# Building a nanobody against a Rieske domain-containing protein

The target is a Rieske domain-containing protein from Chloroflexota.

Target sequence: MYYQKVATLADVRPGETKQVSPRSGIHILLCNVAGIMYAVKDACTHDGGILGWGGLEGNIIECPRHGAQFDVITGGVVAPPAGTPLLTYAVRIVGQDIEVGLEA

Starting nanobody: QVQLQESGGGLVQPGGSLRLSCAASGSVDSIDVMGWYRQAPGKQREQVATILDSGSPRYADSVKGRFTISRDNAKNTVYLQMNSLKPEDTAVYYCNAKYYDLRGIPHESWGQGTQVTVSS

Predicted complex (target, then binder):
Amino acid sequence: MYYQKVATLADVRPGETKQVSPRSGIHILLCNVAGIMYAVKDACTHDGGILGWGGLEGNIIECPRHGAQFDVITGGVVAPPAGTPLLTYAVRIVGQDIEVGLEA
Amino acid sequence: QVQLQESGGGLVQPGGSLRLSCAASGSVDSIDVMGWYRQAPGKQREQVATILDSGSPRYADSVKGRFTISRDNAKNTVYLQMNSLKPEDTAVYYCNAKYYDLRGIPHESWGQGTQVTVSS
């Protein structure tokens, strides 16, 4: 596992999300929950819908396609139709940089 | 591809109102998210309001309580009612649509923009 810079703190204010793609085929949604940065796979586990098109309310992201909801802290399902949790990524802050942990 | 046609911009005095409209056309079953963004000179484009196909809206903090987004899915049209306008609302307003094409590929379309100017 290695860390890669994907954004800065100025890019993602509290309550905001940002879609990042640090490597081909990897799509991550950064979620700023009250000043704490989380990272999840930017694809609904129900149908692959783009989560970054939806809205973040507190720690809950809603997929705009069919309304599945997930807890971005744990990846856990909060509301159907999704039945499996999101993949989560390790996040660290280095200075002003947001870095995510990736597999080599 | 989805094409977007905006209307309703103009010059208005502070405290006034405008209603923006954006009609979408093209070969799609539905448009997942429609919305309005704005860009003032020398500033980055920012989200103003978005609305899901279900009708669920989201607003930037700077416009909450003053602006209302709505959509008519039968006409594929999104509206922005702007009340209590301030000079700080002066910008080019852009319509945006996010959708999947018939092959399931995600797309994002932008309108050409409509100028809103708030000054006495």

Every structure and every statement about binding here comes from computation, not from an experiment. Residues are numbered sequentially along each chain as shown.

## CDR2 and CDR3 across G55, W53 and P64

The first candidate carries one substitution in the binder's CDR2, R58F. For binding to the target, R58F is predicted to be highly beneficial, and it becomes the running best. In the starting design, R58 rests against the target's G55 and little else. F58 keeps that contact and adds the target's L56 and E62. Nearby, the binder's S56 gains a hydrogen bond to E62, and its E46 forms a salt bridge with the target's R13. A likely reason is that a flat, nonpolar aromatic ring suits G55 and L56 better than a charged arginine that has no acidic partner in the model.

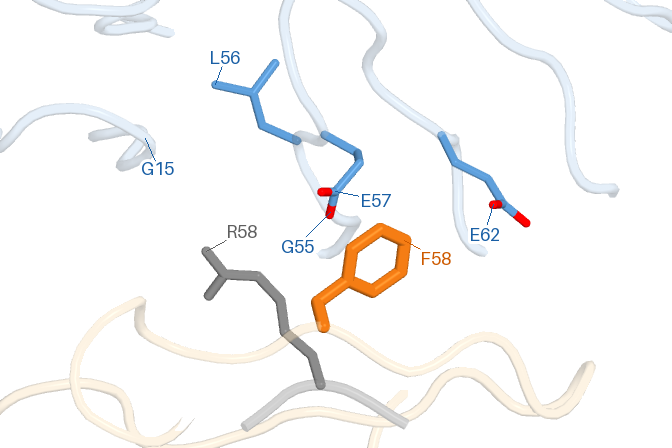
R58F in close-up, with the old side chain in gray, the new one in orange, and the target's G15, G55, L56, E57 and E62 in blue. Only one of the repeated predictions is pictured each time, with dashes for its possible hydrogen bonds; the description keeps to bonds found in a majority of the models.

The next candidate brings two substitutions together, D53L in CDR2 and Y100M in CDR3. Binding to the target after D53L and Y100M is predicted to improve, and the pair is carried forward. D53 has no steady contact with the target beforehand. L53 lies against the target's R65, and its backbone shares a hydrogen bond with the backbone of P64. Y100 starts out touching I50, W53 and R65, with its side chain hydrogen-bonded to the backbone of I50. M100 keeps I50 and W53 but gives up R65 and that hydrogen bond. The binder's D32 now also reaches P64 and packs against R65, while the E46 salt bridge from the previous step disappears. The added nonpolar contact from L53 may help, but this candidate alone can't divide the credit between the two substitutions.

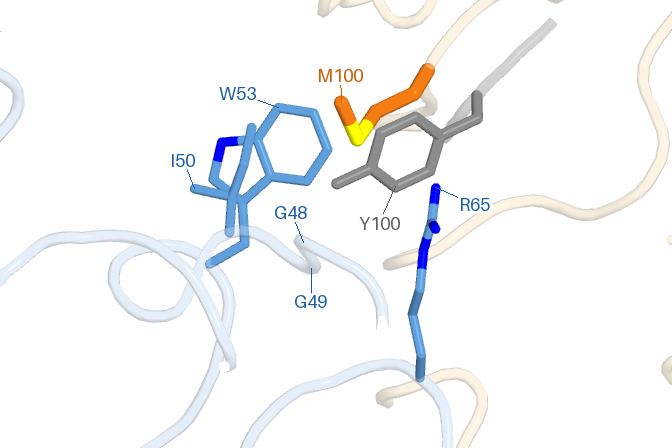
Y100M in close-up, with the target's G48, G49, I50, W53 and R65.

Now to position 52, also in CDR2, where the substitution is L52I. Record for L52I: the predicted outcome is a large loss of affinity, so the running best stays as it is. L52 sits against the target's G54 and P64. I52 keeps P64, loses G54 and picks up E62, while the neighboring S54 drops a hydrogen bond to E62. Leucine and isoleucine are equally greasy and equal in size, so the difference must lie in shape. The branch closer to the backbone may fit this surface poorly, though the contact changes look modest for so large a drop.

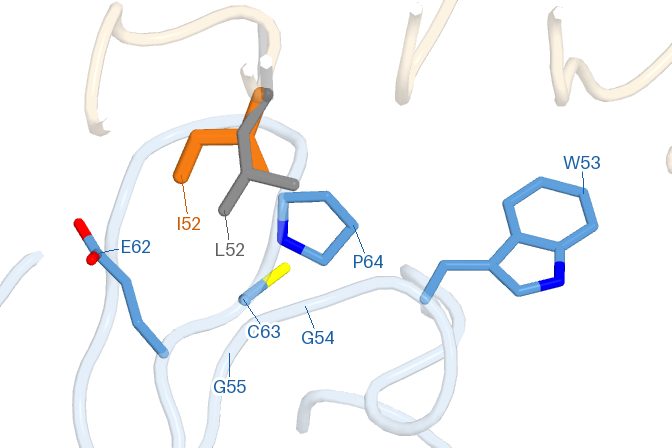
L52I in close-up, with the target's W53, G54, G55, E62, C63 and P64.

The next substitution is H107Y, toward the end of CDR3. H107Y leaves the binder, by prediction, about as good as the running best, which is kept unchanged. H107 only grazes the target's W53, and Y107 does the same. The simplest inference is that a side chain with so little contact has little to gain or lose here.

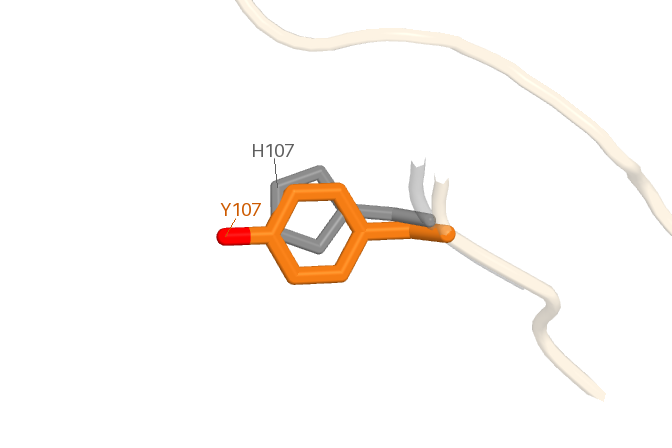
H107Y in close-up, where no target residue is close enough to be drawn.

Position 53 comes back with L53D, which restores the starting residue while M100 stays in place. Against the target, the L53D variant is predicted to perform worse than the running best, and it is set aside. The hydrogen bond between the backbones of residue 53 and P64 survives, so the side chain is what differs. L53 leans on the target's R65, and D53 does not, even though L52 gains a contact with E62. An aspartate near an arginine sounds attractive on charge grounds, but the model shows no salt bridge between them. The nonpolar contact of leucine seems to be worth more. This also isolates one half of the earlier pair: with M100 present, L53 is predicted to be the better residue.

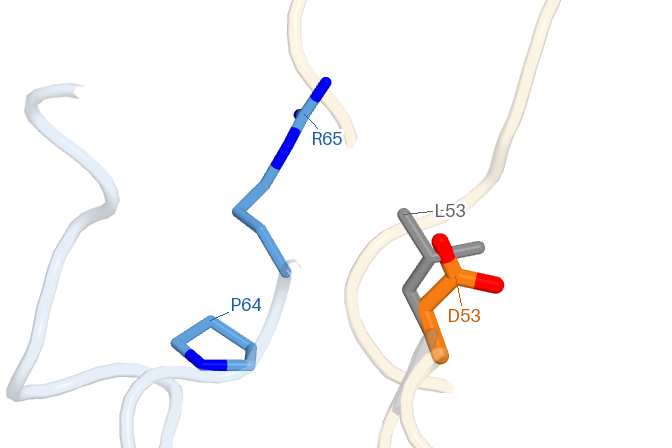
L53D in close-up, with the target's P64 and R65.

Position 52 returns too, this time with L52W. For binding to the target, L52W is predicted to be beneficial, and it becomes the running best. L52 touches G54 and P64, whereas W52 spreads over G54, G55, E62 and P64. The binder's V33 gains P64 but gives up W53, and D32 loses P64. S54 again drops its hydrogen bond to E62, just as it does with I52, so that loss can't by itself account for the poor result there. The large aromatic surface of tryptophan probably makes the difference, covering the glycines and the proline together.

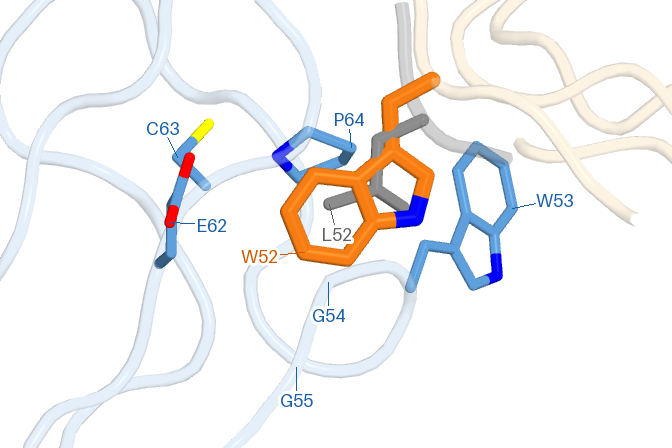
L52W in close-up, with the target's W53, G54, G55, E62, C63 and P64.

## The CDR2 tip along E62, P64, R65 and H66

The next candidate pairs W52N in CDR2 with K98L in CDR3. Binding to the target after W52N and K98L is predicted to fall sharply, and the running best is kept. W52 has the broad contact just described, and K98 rests against the target's W53. The modelled complex is no longer placed with confidence, so there are no new contacts to read. Asparagine is small and polar and can't replace the surface of tryptophan, which may be part of the story, but the two substitutions can't be separated.

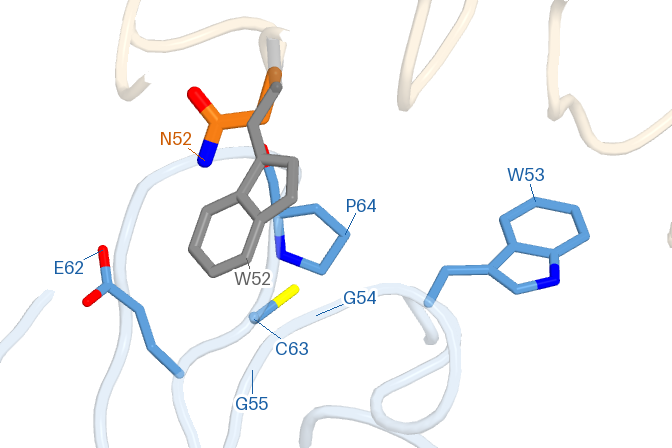
W52N laid onto the earlier design's pose, with the target's W53, G54, G55, E62, C63 and P64.

One step along the loop sits S54, and the substitution is S54D. Record for S54D: the predicted outcome is a large loss of affinity, and the candidate is dropped. S54 touches the target's H66, and its backbone forms hydrogen bonds with the backbones of P64 and R65. With D54, the model can't settle on a reliable arrangement. Aspartate is larger than serine and adds a negative charge, and either could be unwelcome where the loop runs this close to the target. The contacts don't say which.

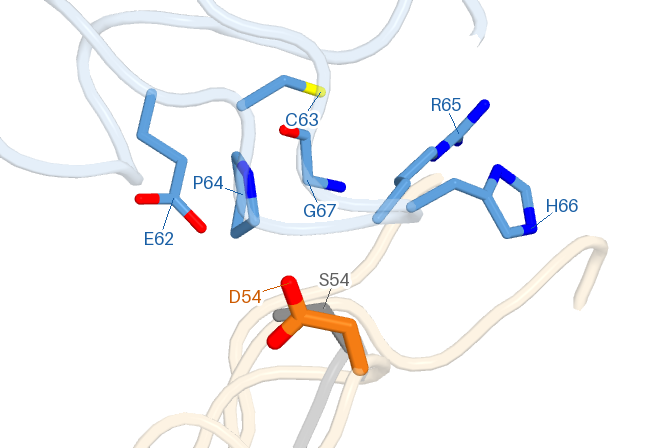
S54D laid onto the earlier design's pose, with the target's E62, C63, P64, R65, H66 and G67.

The same loop then takes two substitutions at once, S54A and S56D. S54A and S56D together leave a much weaker binder, by prediction, and the running best stands. S54 has the contacts already described, while S56 only brushes the target's E62. Again the predicted pose is unreliable. A negative charge at position 56 would sit near the negative E62, so repulsion is a reasonable suspicion. Whether the loss of serine's hydroxyl at position 54 matters as well remains open.

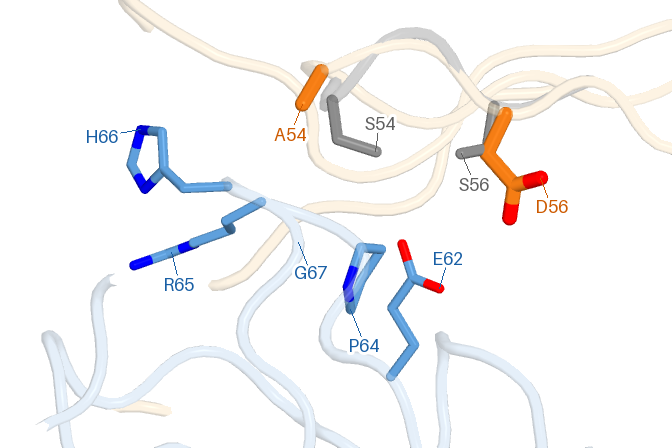
S54A and S56D laid onto the earlier design's pose, with the target's E62, P64, R65, H66 and G67.

## CDR1 and CDR3 around W53 and R65

In CDR1, the next substitution is D32Y. Against the target, the D32Y variant is predicted to perform far worse than the running best, which carries on. D32 lies against W53 and R65 and forms a salt bridge with R65. The model offers no trustworthy placement for Y32. Tyrosine has no negative charge to pair with the arginine, and that is the likeliest reason.

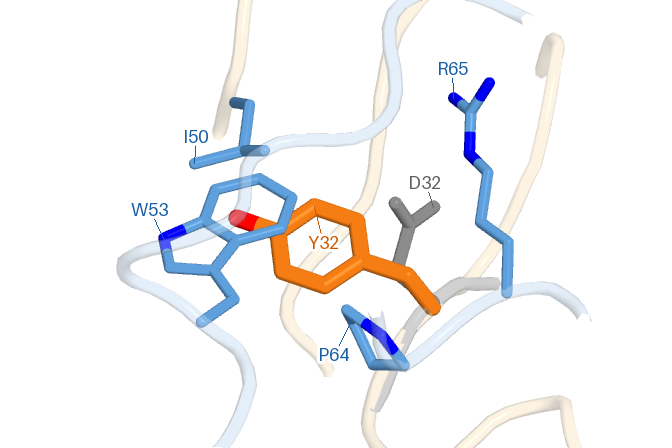
D32Y laid onto the earlier design's pose, with the target's I50, W53, P64 and R65.

Over in CDR3, K98L and Y99I arrive together. For binding to the target, this pair is predicted to be strongly harmful, and it goes no further. K98 rests on the target's W53, and Y99 makes only marginal contact with the same residue. The variant's position on the target is uncertain, so the contacts don't explain the drop, and neither substitution can be blamed alone.

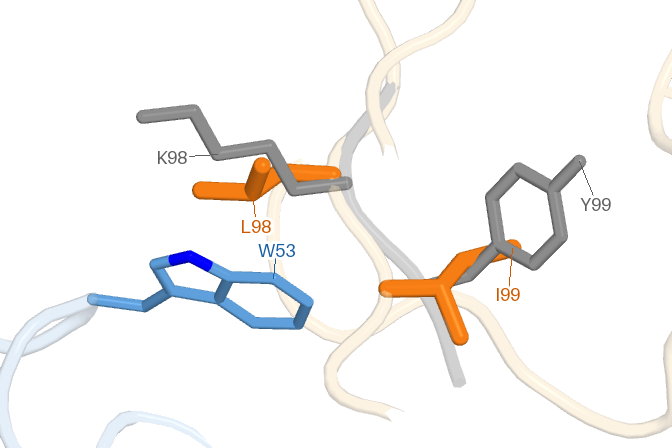
K98L and Y99I laid onto the earlier design's pose, with the target's W53.

The following candidate joins S54G in CDR2 to P106I in CDR3. Binding to the target after S54G and P106I is predicted to drop by a wide margin, and the running best remains. S54 has its backbone hydrogen bonds and its contact with H66, while P106 sits against the target's I50 and W53. No dependable pose emerges for the pair. Glycine makes a loop more flexible, and isoleucine lacks proline's rigidity, so a looser binder is one possible reading.

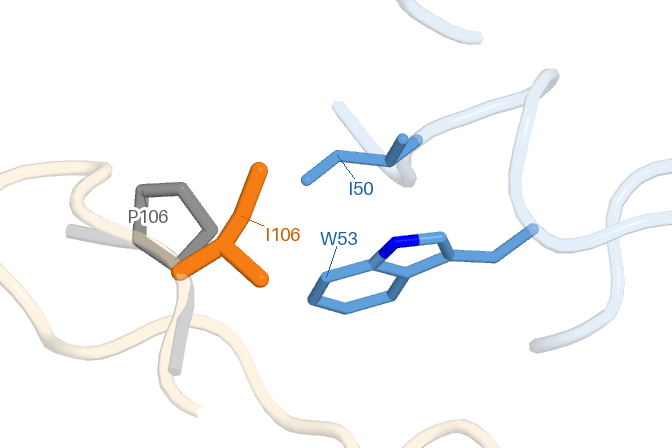
P106I laid onto the earlier design's pose, with the target's I50 and W53.

K98 now changes on its own, with K98W. Record for K98W: the predicted outcome is a large loss of affinity, and the substitution is not kept. One might expect a tryptophan to suit the target's W53, which K98 already touches, yet the model loses confidence in the complex. Tryptophan and leucine both lack lysine's positive charge, which may matter, although no target partner for that charge appears in the model.

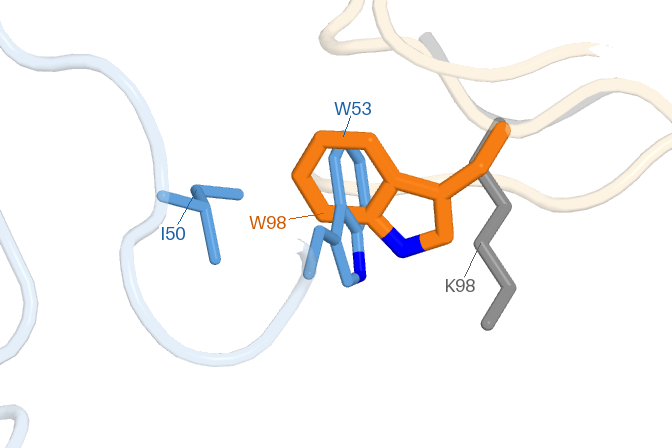
K98W laid onto the earlier design's pose, with the target's I50 and W53.

P106 also changes alone, with P106Y. P106Y leaves the binder far weaker than the running best, by prediction, so P106 is retained. Here the new contacts are visible, and there are more of them. Y106 keeps I50 and W53, adds Q19 and H27, and hydrogen-bonds to both the backbone and the side chain of the target's D42. Meanwhile V33 loses P64 and M100 loses W53. The bulk of tyrosine may disturb these neighbors, but the contact list alone would not predict so large a loss.

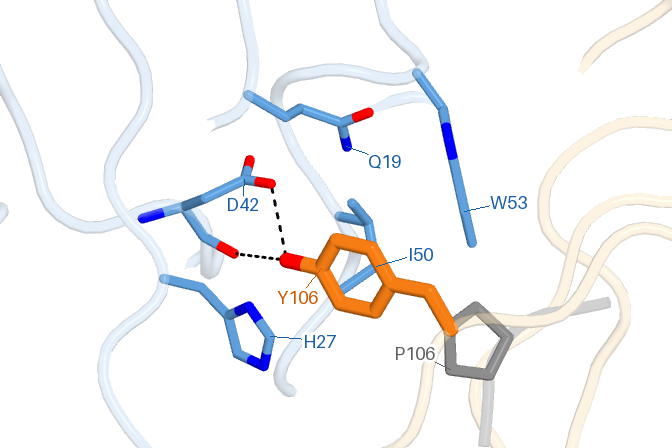
P106Y in close-up, with the target's Q19, H27, D42, I50 and W53.

The next candidate combines D32E in CDR1 with H107K in CDR3. Against the target, the D32E and H107K variant is predicted to perform far worse than the running best, and it is left behind. E32 keeps everything D32 has: W53, R65 and the salt bridge. K107 still only skims W53, and the binder's S30 even gains a hydrogen bond to R65. The contacts don't explain this result, and the pairing hides which substitution is responsible.

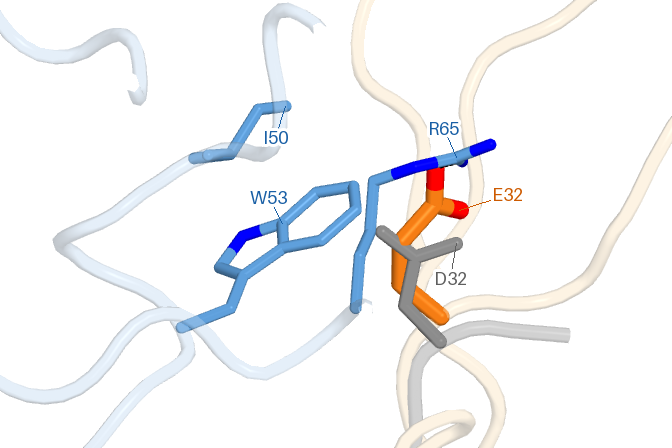
D32E in close-up, with the target's I50, W53 and R65.

Position 32 is then stripped of its side chain by D32G. For binding to the target, D32G is predicted to be severely harmful, and D32 stays. The aspartate's contacts with W53 and R65 have no replacement, and the pose is no longer reliable. Like tyrosine, glycine offers no negative charge for R65, so the same inference holds for both.

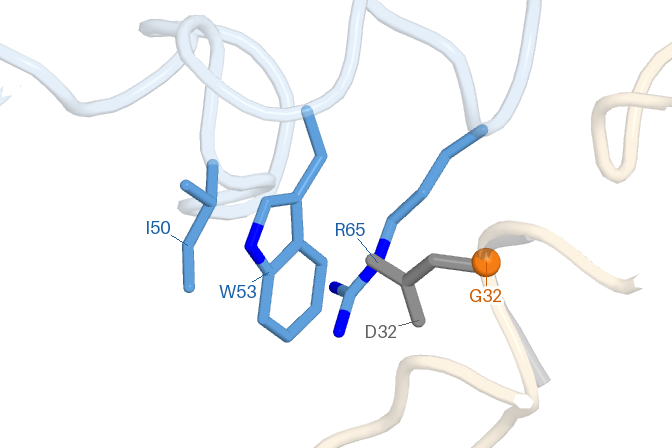
D32G laid onto the earlier design's pose, with the target's I50, W53 and R65.

Two substitutions come next, W52E in CDR2 and P106M in CDR3. Binding to the target after W52E and P106M is predicted to fall steeply, and the running best is unchanged. W52 gives up its aromatic surface over G54, G55, E62 and P64, and P106 its place against I50 and W53. The model finds no firm pose. A glutamate near the target's E62 would set like charges close together, a plausible part of the loss, though P106M may contribute too.

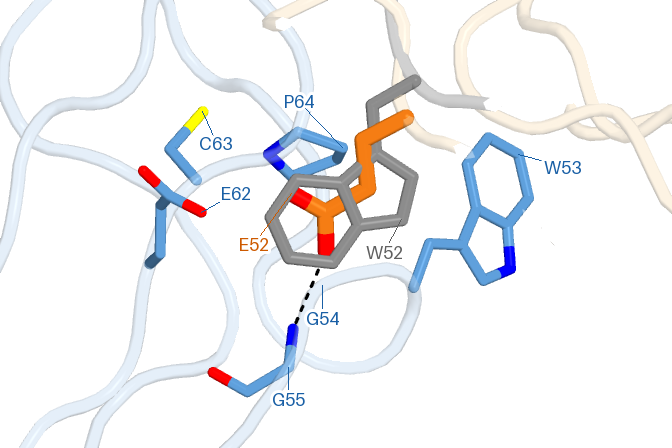
W52E in close-up, with the target's W53, G54, G55, E62, C63 and P64.

## What this target wants from a binder

The overall best is the candidate that introduced L52W. It carries R58F, D53L, Y100M and L52W, and is predicted to bind far better than the starting design.

Final nanobody: QVQLQESGGGLVQPGGSLRLSCAASGSVDSIDVMGWYRQAPGKQREQVATIWLSGSPFYADSVKGRFTISRDNAKNTVYLQMNSLKPEDTAVYYCNAKYMDLRGIPHESWGQGTQVTVSS

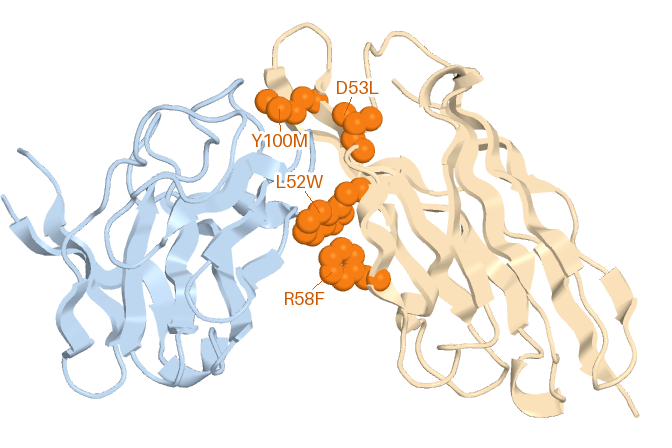
The whole final complex, with the target in pale blue, the binder in pale orange, and the side chains that differ from the start as orange spheres.

The predictions favor a binder that lays nonpolar surface over G54, G55 and P64 and keeps a negative charge for R65. In CDR2, position 52 favors a broad aromatic: tryptophan beats leucine, isoleucine does badly, and asparagine and glutamate fail in pairs. Position 53 favors leucine over aspartate, and position 58 favors phenylalanine over arginine. At position 54, serine is the safe choice: aspartate fails alone, while alanine and glycine fail only in company.

In CDR1, position 32 favors aspartate, since losing its charge is costly in both single tests. Glutamate remains unresolved because it was tried only alongside H107K. In CDR3, K98 and P106 are best left alone near W53, with tryptophan and tyrosine respectively failing as single changes. M100 belongs to the best design, but its own contribution was never isolated. Position 107 tolerates tyrosine and offers little to gain.

What to avoid, on these predictions, is added negative charge near E62, bulk at position 106, and the assumption that more contacts mean a better binder.